Designing an antibody Fv against a Bacteroidota/Chlorobiota transposase

The most distinctive residue at this site is a phenylalanine, which sits with an isoleucine between two glycines in a loop beside the target's strands. The target is a transposase from the Bacteroidota/Chlorobiota group, possibly just one domain of it, and the binder is an antibody Fv. All structures and binding effects here come from computation, so please don't take them as laboratory measurements.

Target sequence: MFPSELMEYFEISKFELLCSLETRKEYWLIEFEEKNELPHGYSSLDYESKGFIGSKLIQDFPLRGKAVYLSINKRRWRHKQTGAIIKRDFTFIADGSKFTKELSDFLKDRG

Starting design: VH: EVQLQQSGTVLARPGTSVKMSCKASGYTSTDAVVHWVKQRPGQGLEWIGSIYTIPGLVNYKQKFKGKAKLTAVTSASTAYMEVNSLTNEDSAVYYCTRFDLGYYKMYWGQGTLVTVSA VL: DIQMTQTTSSLSASLGDRVTIGCRASQDISKKVNWYQQKPDGAVRLLIYYTEYLESGVPSRFSGSGSGTHFSLTISNLEQEDIGTYFCHQDGRFRETFGSGTKLEIK

This is the structural model for those sequences.
């Protein structure tokens, strides 16, 4: 099961099994796109979406013996008049941003 | 202000290798995606591959697997590409691009000219 | 891999014209299309990302539209500095690809 923040604020836009040309091992790539729902306290009269410019890649627990990479497309919004940028901050990414928080905690407990 | 500085022009003989660099200067994050792009004289842009500096995943266009090798030194904000077994077909300008995941900005390097001749 | 097709390889237009450059993807790529400008000296910059969003510092006379497999870049009120080659690019399907480019010249 994916982290609750990921399920609440994102939609799956792609779910594919790929093969690394470097390692020749299969892995899952699961792409998430943040919903166009402004953070609490902000109005669509004042803010507009700036879409997605890139994605962050993090690793999660294996699925059916294959590595899992999550491609996280976070949304930013811009104030229509001032140009100020807002975004959500999420806790499901571990410090150092290589793993989901859950996987990072699991690895620390075993190590 | 971030700038990408690519290593200088290379004159190389067939059968040799070249390793070129792409260094980000200015305020950058360690979390980036670096792409490498080939452009032969008078031709369009051709994607070679990319490296996610975190978690280190590398993707190549099929024709460049085994031909190009992408690496990065995250602490130095520097990405590298090595192209082996050079032929005349490898004579091109090679660009790097860097998408900084901390600042959500994309940058292009000035290109590295590689000329392969006997 | 996904093919990105720009059927127009070059075009000429007059200052002040409205120019539209098309791009077709071989598969549905949602809105993950970017547009790049390469100046005659070789310098490349991002203009539009995610089909329609303007990169910082890019003039508002540039705009993008489309979805799925059909995309376009529009330059309104063409200026001398807009000379160059325009590439579409997909970055959403694991291995990125560029279109072949459309060279824009001013009459």
């Amino acid at each position: 099961m994916f982290p609750s923040e990921l399920m609440e604020y994102f939609e799956i836009s792609k779910f594919e099994l790929l093969c690394s040309l470097e390692t020749r091992k299969e892995y899952w790539l699961i792409e998430f796109e943040e919903k166009n729902e402004l953070p609490h306290g902000y109005s669509s009269l004042d803010y507009e979406s700036k879409g997605f410019i890139g994605s962050k890649l993090i690793q999660d627990f294996p699925l059916r013996g294959k590595a899992v990479y999550l491609s996280i497309n976070k949304r930013r919004w811009r104030h229509k008049q001032t140009g100020a940028i807002i975004k959500r901050d999420f806790t499901f990414i571990a410090d150092g941003s290589k793993f989901t928080k859950e996987l990072s905690d699991f690895l620390k407990d075993r190590g | 202000e971030v700038q990408l500085q690519q290593s200088g022009t290379v004159l190389a003989r067939p059968g040799t290798s070249v390793k070129m660099s792409c260094k980000a200067s200015g305020y950058t994050s360690t979390d980036a995606v670096v792409h490498w792009v080939k452009q032969r004289p008078g031709q369009g842009l051709e994607w070679i591959g990319s490296i996610y500096t975190i978690p280190g995943l590398v993707n190549y266009k099929q024709k460049f697997k085994g031909k190009a090798k992408l690496t990065a030194v995250t602490s130095a904000s520097t990405a590298y590409m090595e192209v082996n077994s050079l032929t005349n077909e490898d004579s091109a300008v090679y660009y790097c691009t860097r998408f900084d995941l901390g600042y959500y900005k994309m940058y292009w390097g000035q290109g590295t000219l590689v000329t392969v001749s006997a | 891999d996904i093919q990105m097709t720009q059927t127009t390889s070059s075009l000429s237009a007059s200052l002040g014209d409205r120019v539209t450059i098309g791009c077709r993807a071989s598969q549905d790529i949602s809105k993950k299309v970017n547009w790049y400008q390469q100046k005659p000296d070789g310098a490349v910059r991002l203009l539009i990302y995610y089909t329609e969003y303007l990169e910082s510092g890019v003039p508002s006379r540039f705009s993008g539209s489309g979805s799925g497999t059909h995309f376009s870049l529009t330059i309104s009120n063409l200026e001398q500095e807009d000379i160059g080659t325009y590439f579409c690019h997909q970055d959403g399907r694991f291995r990125e690809t560029f279109g072949s480019g459309t060279k824009l010249e001013i009459k």

Numbering runs sequentially along each chain and follows no antibody scheme. The phenylalanine is target F52. Each candidate is made from the best design so far and compared with it.

Light-chain Y49F is predicted to bind far worse than the starting design. This framework tyrosine lies against target F52 and I53 and hydrogen-bonds to the backbone of target K50. With phenylalanine, the model cannot place the binder with confidence. Only the hydroxyl is removed, which suggests that the position needs a polar tip as well as a ring.

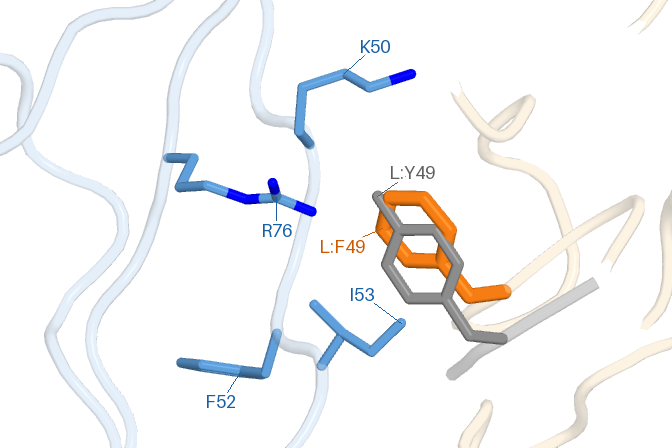
Light-chain Y49F near target K50, F52, I53 and R76, with the old side chain in gray, the new one in orange and target residues in blue. Each close-up shows one of several predicted models, with close polar atoms joined by dashes; only those that persist from model to model count as bonds in the text.

With light-chain Y50P, predicted affinity falls sharply. The tyrosine, in CDR-L2, rests against target F52, while the proline variant has no reliable binding arrangement. Proline gives up the aromatic surface and restricts the backbone, and either change could be responsible.

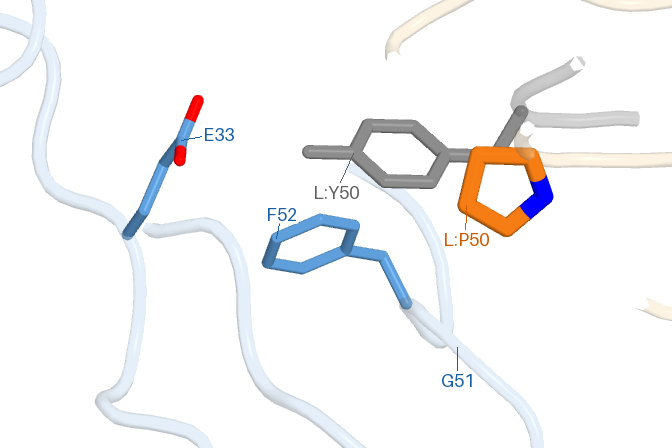
Light-chain Y50P beside target E33, G51 and F52.

Heavy-chain L57W scores far below the starting design. This CDR-H2 leucine nestles against the target's own L57 and Y69, both on strands. The tryptophan variant cannot be docked convincingly, perhaps because its large, rigid ring does not fit the space.

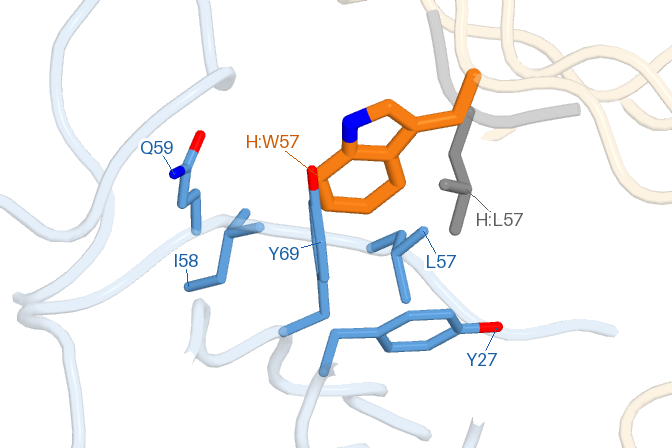
Heavy-chain L57W laid onto the earlier design's pose, with target Y27, L57, I58, Q59 and Y69.

Heavy-chain L57Y is predicted to bind much worse. The leucine's fit against target L57 and Y69 again gives way to an uncertain complex. Tyrosine is smaller than tryptophan, but a flat ring may still be a poor substitute for a compact, branched side chain.

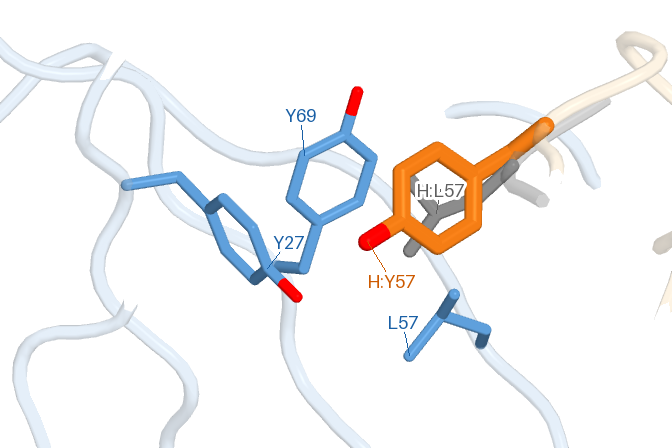
Heavy-chain L57Y superimposed on the earlier design's pose, with target Y27, L57 and Y69.

For heavy-chain I54E, predicted affinity falls a long way. The isoleucine leans on target K98, so a glutamate might look like a natural salt-bridge partner, yet no dependable pose emerges. Lysine has a long hydrocarbon stem, and my inference is that this position does better covering it than offering a charge.

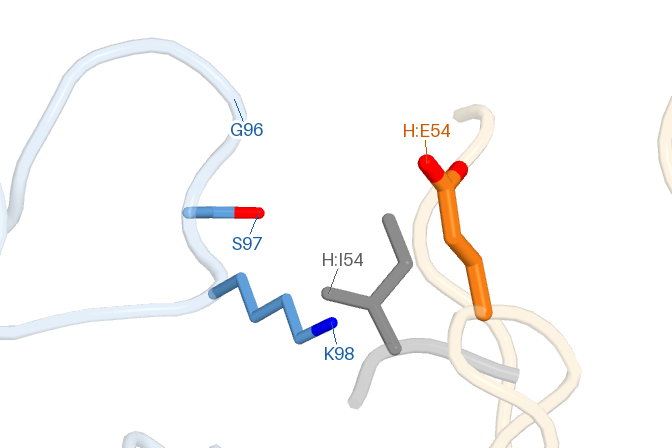
Heavy-chain I54E placed on the earlier design's pose, near target G96, S97 and K98.

Heavy-chain L57Q scores well below the starting design. Glutamine is much closer to leucine in size than the aromatics are, but it brings a polar amide to target L57 and Y69, and the model settles on no pose. Together, the substitutions here suggest that both shape and hydrophobicity matter.

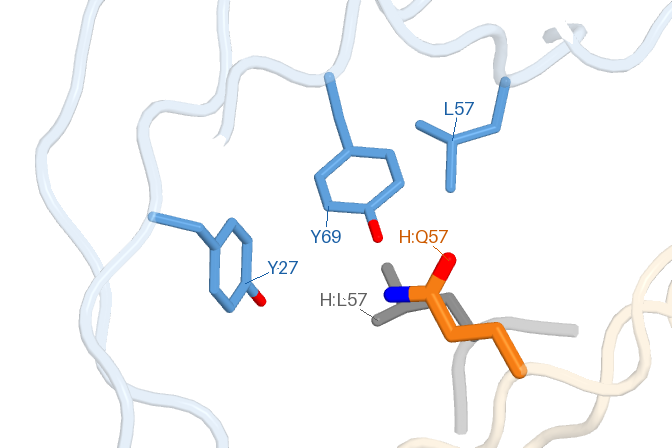
Heavy-chain L57Q overlaid on the earlier design's pose, with target Y27, L57 and Y69.

Light-chain Y50W is predicted to bind far worse. Tryptophan keeps an aromatic ring available for target F52, but the binder's placement becomes unreliable. Since proline also fares badly, the position seems to depend on tyrosine's particular shape or hydroxyl. The starting design is still the best design so far.

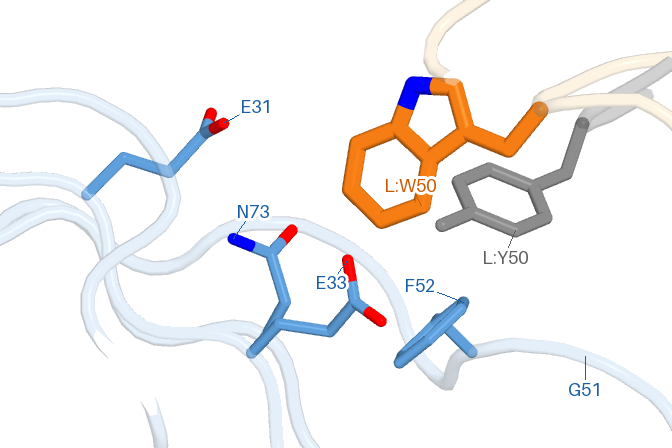
Light-chain Y50W among target E31, E33, G51, F52 and N73.

With heavy-chain V33I, predicted affinity rises. This CDR-H1 residue only grazes target S55, both before and after, and elsewhere light-chain F94 loses contact with target E16. The extra carbon may help the binder's loops settle, but the contacts do not explain the gain. The mutation is carried forward.

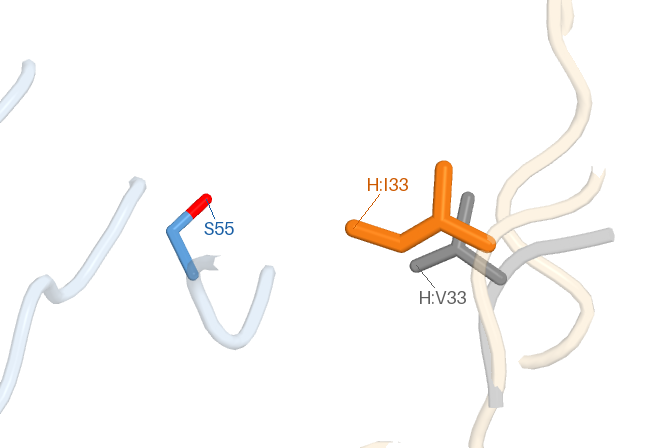
Heavy-chain V33I next to target S55.

Light-chain R93L scores above the best design so far. The CDR-L3 arginine lies against target G54 and hydrogen-bonds to target S55 and N73, whereas leucine turns to target L29 and E31 on the strands. The backbone of light-chain G92 also loses its hydrogen bond to target K14. Giving up hydrogen bonds for a better result suggests that the long, positive arginine is an awkward fit despite them. Leucine is kept alongside heavy-chain I33.

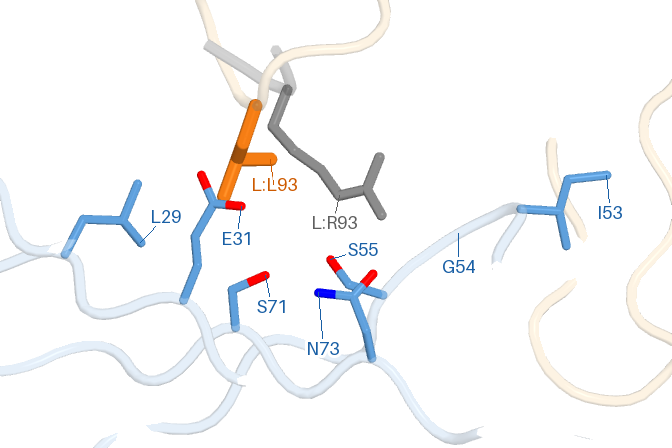
Light-chain R93L with target L29, E31, I53, G54, S55, S71 and N73.

Heavy-chain Y52L is predicted to bind much worse than that design. The CDR-H2 tyrosine hydrogen-bonds to target S55 and covers target L57, and with leucine there is no trustworthy pose. Leucine stays hydrophobic but has neither the ring nor the hydroxyl, so the loss could come from either.

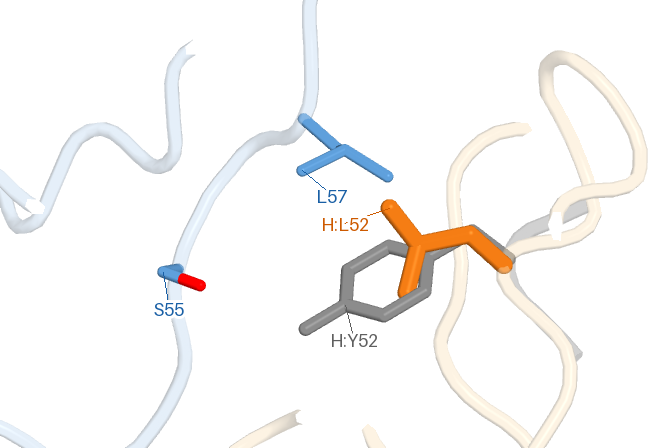
Heavy-chain Y52L laid onto the earlier design's pose, beside target S55 and L57.

Combining light-chain Y50W with light-chain F94L makes predicted affinity fall steeply. Beforehand, light-chain Y50 meets target F52 and light-chain F94 meets target L18 and L29. Afterward the complex cannot be modelled with confidence. Y50W was already very damaging alone, so F94L evidently does not rescue it, but its own effect remains unknown.

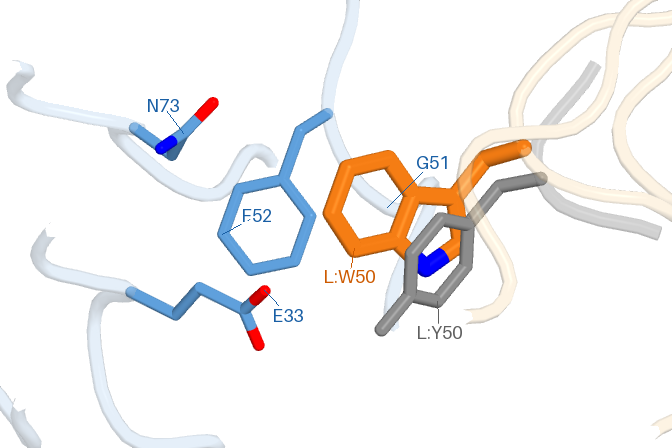
Light-chain Y50W, from the double mutant, with target E33, G51, F52 and N73.

Heavy-chain F99Y scores about level with the best design so far. Either ring at this CDR-H3 position sits against target I53 and G54. Elsewhere, light-chain Y50 picks up target G51, while heavy-chain L101 slips off target K56 and light-chain F94 off target L18. The hydroxyl seems tolerated without adding anything, and phenylalanine stays.

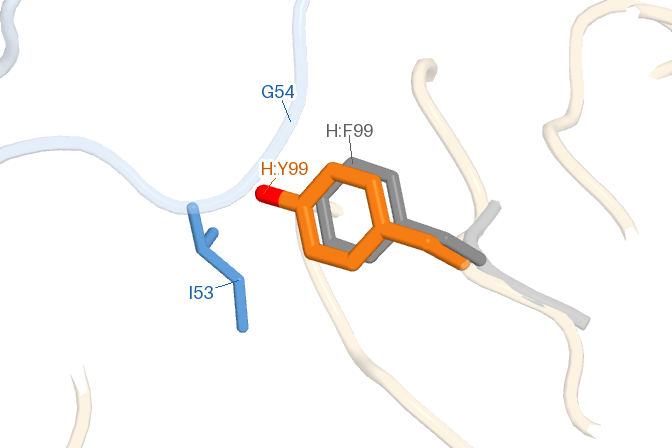
Heavy-chain F99Y against target I53 and G54.

Heavy-chain I54N is predicted to bind worse. Asparagine trades the packing against target K98 for hydrogen bonds to target S97 and the backbone of target G96. Light-chain L93 also loses target E31, and light-chain F94 loses target L18. As with glutamate, a polar group seems a poor exchange for nonpolar contact with the lysine, so isoleucine remains.

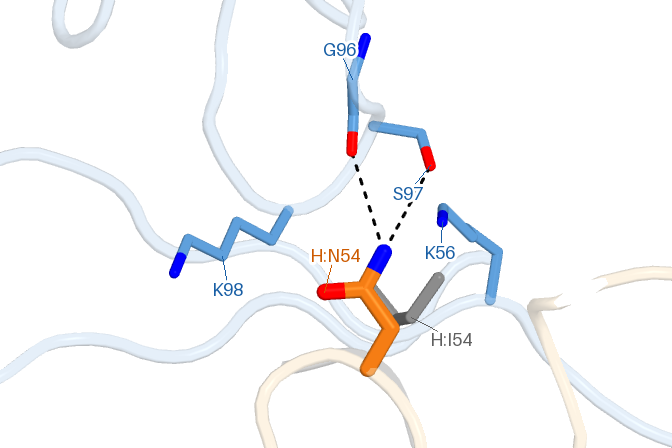
Heavy-chain I54N near target K56, G96, S97 and K98.

When light-chain S30G and light-chain L93D are made together, predicted affinity rises. Position 30, in CDR-L1, has no consistent target contact as serine or glycine. At position 93, leucine's packing against target L29 and E31 is replaced by a backbone hydrogen bond to target K14, although the aspartate sits close to the like charge of target E16. Heavy-chain I33 now reaches target G54, and heavy-chain Y104 gains contact with target F52 and a hydrogen bond to the backbone of target I53. Light-chain Y49 loses its hydrogen bond to target K50, so that particular bond appears dispensable in this arrangement. A small shift of the whole binder may explain the gain, but neither mutation can be credited separately. Both are carried forward.

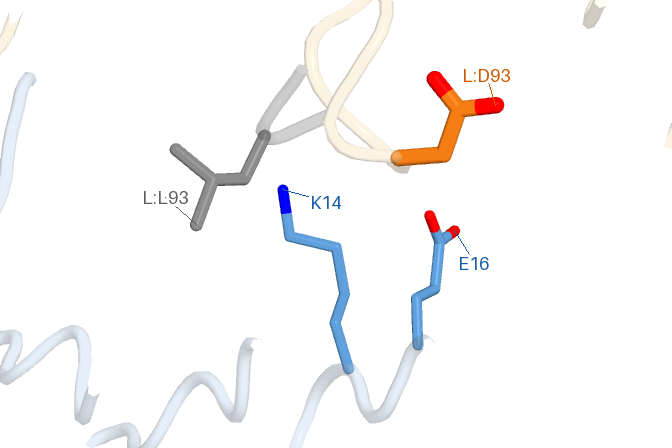
Light-chain L93D with target K14 and E16, the old binder laid onto the new pose.

Heavy-chain V58F scores below the best design so far. The CDR-H2 valine only brushes target Y27, and phenylalanine only brushes target E22. Meanwhile heavy-chain N59 loses its hydrogen bond to target Y27, heavy-chain I33 loses target G54, and heavy-chain Y104 loses target F52. The bulkier ring probably disturbs the binder's seating while adding little, and it is not kept.

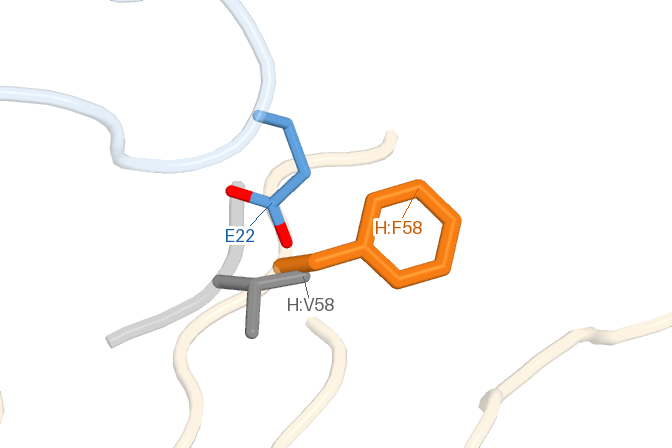
Heavy-chain V58F beside target E22.

The best design overall carries heavy-chain V33I, light-chain S30G and light-chain R93D, the last reached by way of leucine. It is predicted to bind far better than the starting design, with a confidently modelled interface.

Final design: VH: EVQLQQSGTVLARPGTSVKMSCKASGYTSTDAIVHWVKQRPGQGLEWIGSIYTIPGLVNYKQKFKGKAKLTAVTSASTAYMEVNSLTNEDSAVYYCTRFDLGYYKMYWGQGTLVTVSA VL: DIQMTQTTSSLSASLGDRVTIGCRASQDIGKKVNWYQQKPDGAVRLLIYYTEYLESGVPSRFSGSGSGTHFSLTISNLEQEDIGTYFCHQDGDFRETFGSGTKLEIK

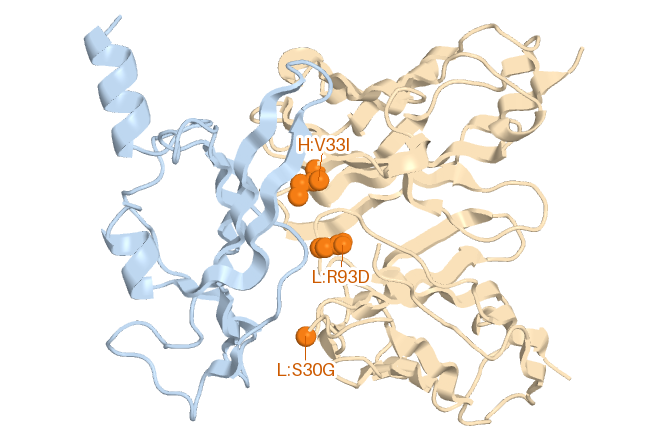
The whole final complex, with the target in pale blue, the binder in pale orange and side chains that differ from the start as orange spheres.

For this target, the predictions favor aromatic side chains around the loop from K50 to G54. Keep tyrosine at light-chain 49 and 50, whose rings meet target G51 and F52 and which, in the final model, hydrogen-bond to target R76 and E33 respectively. Heavy-chain 99 takes phenylalanine or tyrosine, and isoleucine beats valine at heavy-chain 33. Heavy-chain Y104 and light-chain Y53 also cover this loop, though neither is varied.

Around target L57, Y69 and K98, the predictions favor tyrosine at heavy-chain 52 and branched hydrophobic side chains nearby, namely isoleucine at 54 and leucine at 57, with valine at 58. Light-chain F94 covers the strand surface around target L18 and L29. Salt bridges link heavy-chain D31 to target K56 and light-chain K32 to target E31 and E33, though their contributions are untested. Light-chain 93 does better with something shorter than arginine, either leucine or, together with glycine at light-chain 30, aspartate.

The changes to avoid, by these predictions, are removing the hydroxyl at light-chain 49, proline or tryptophan at light-chain 50, leucine at heavy-chain 52, polar residues at heavy-chain 54 or 57, and bulky rings at heavy-chain 57 or 58.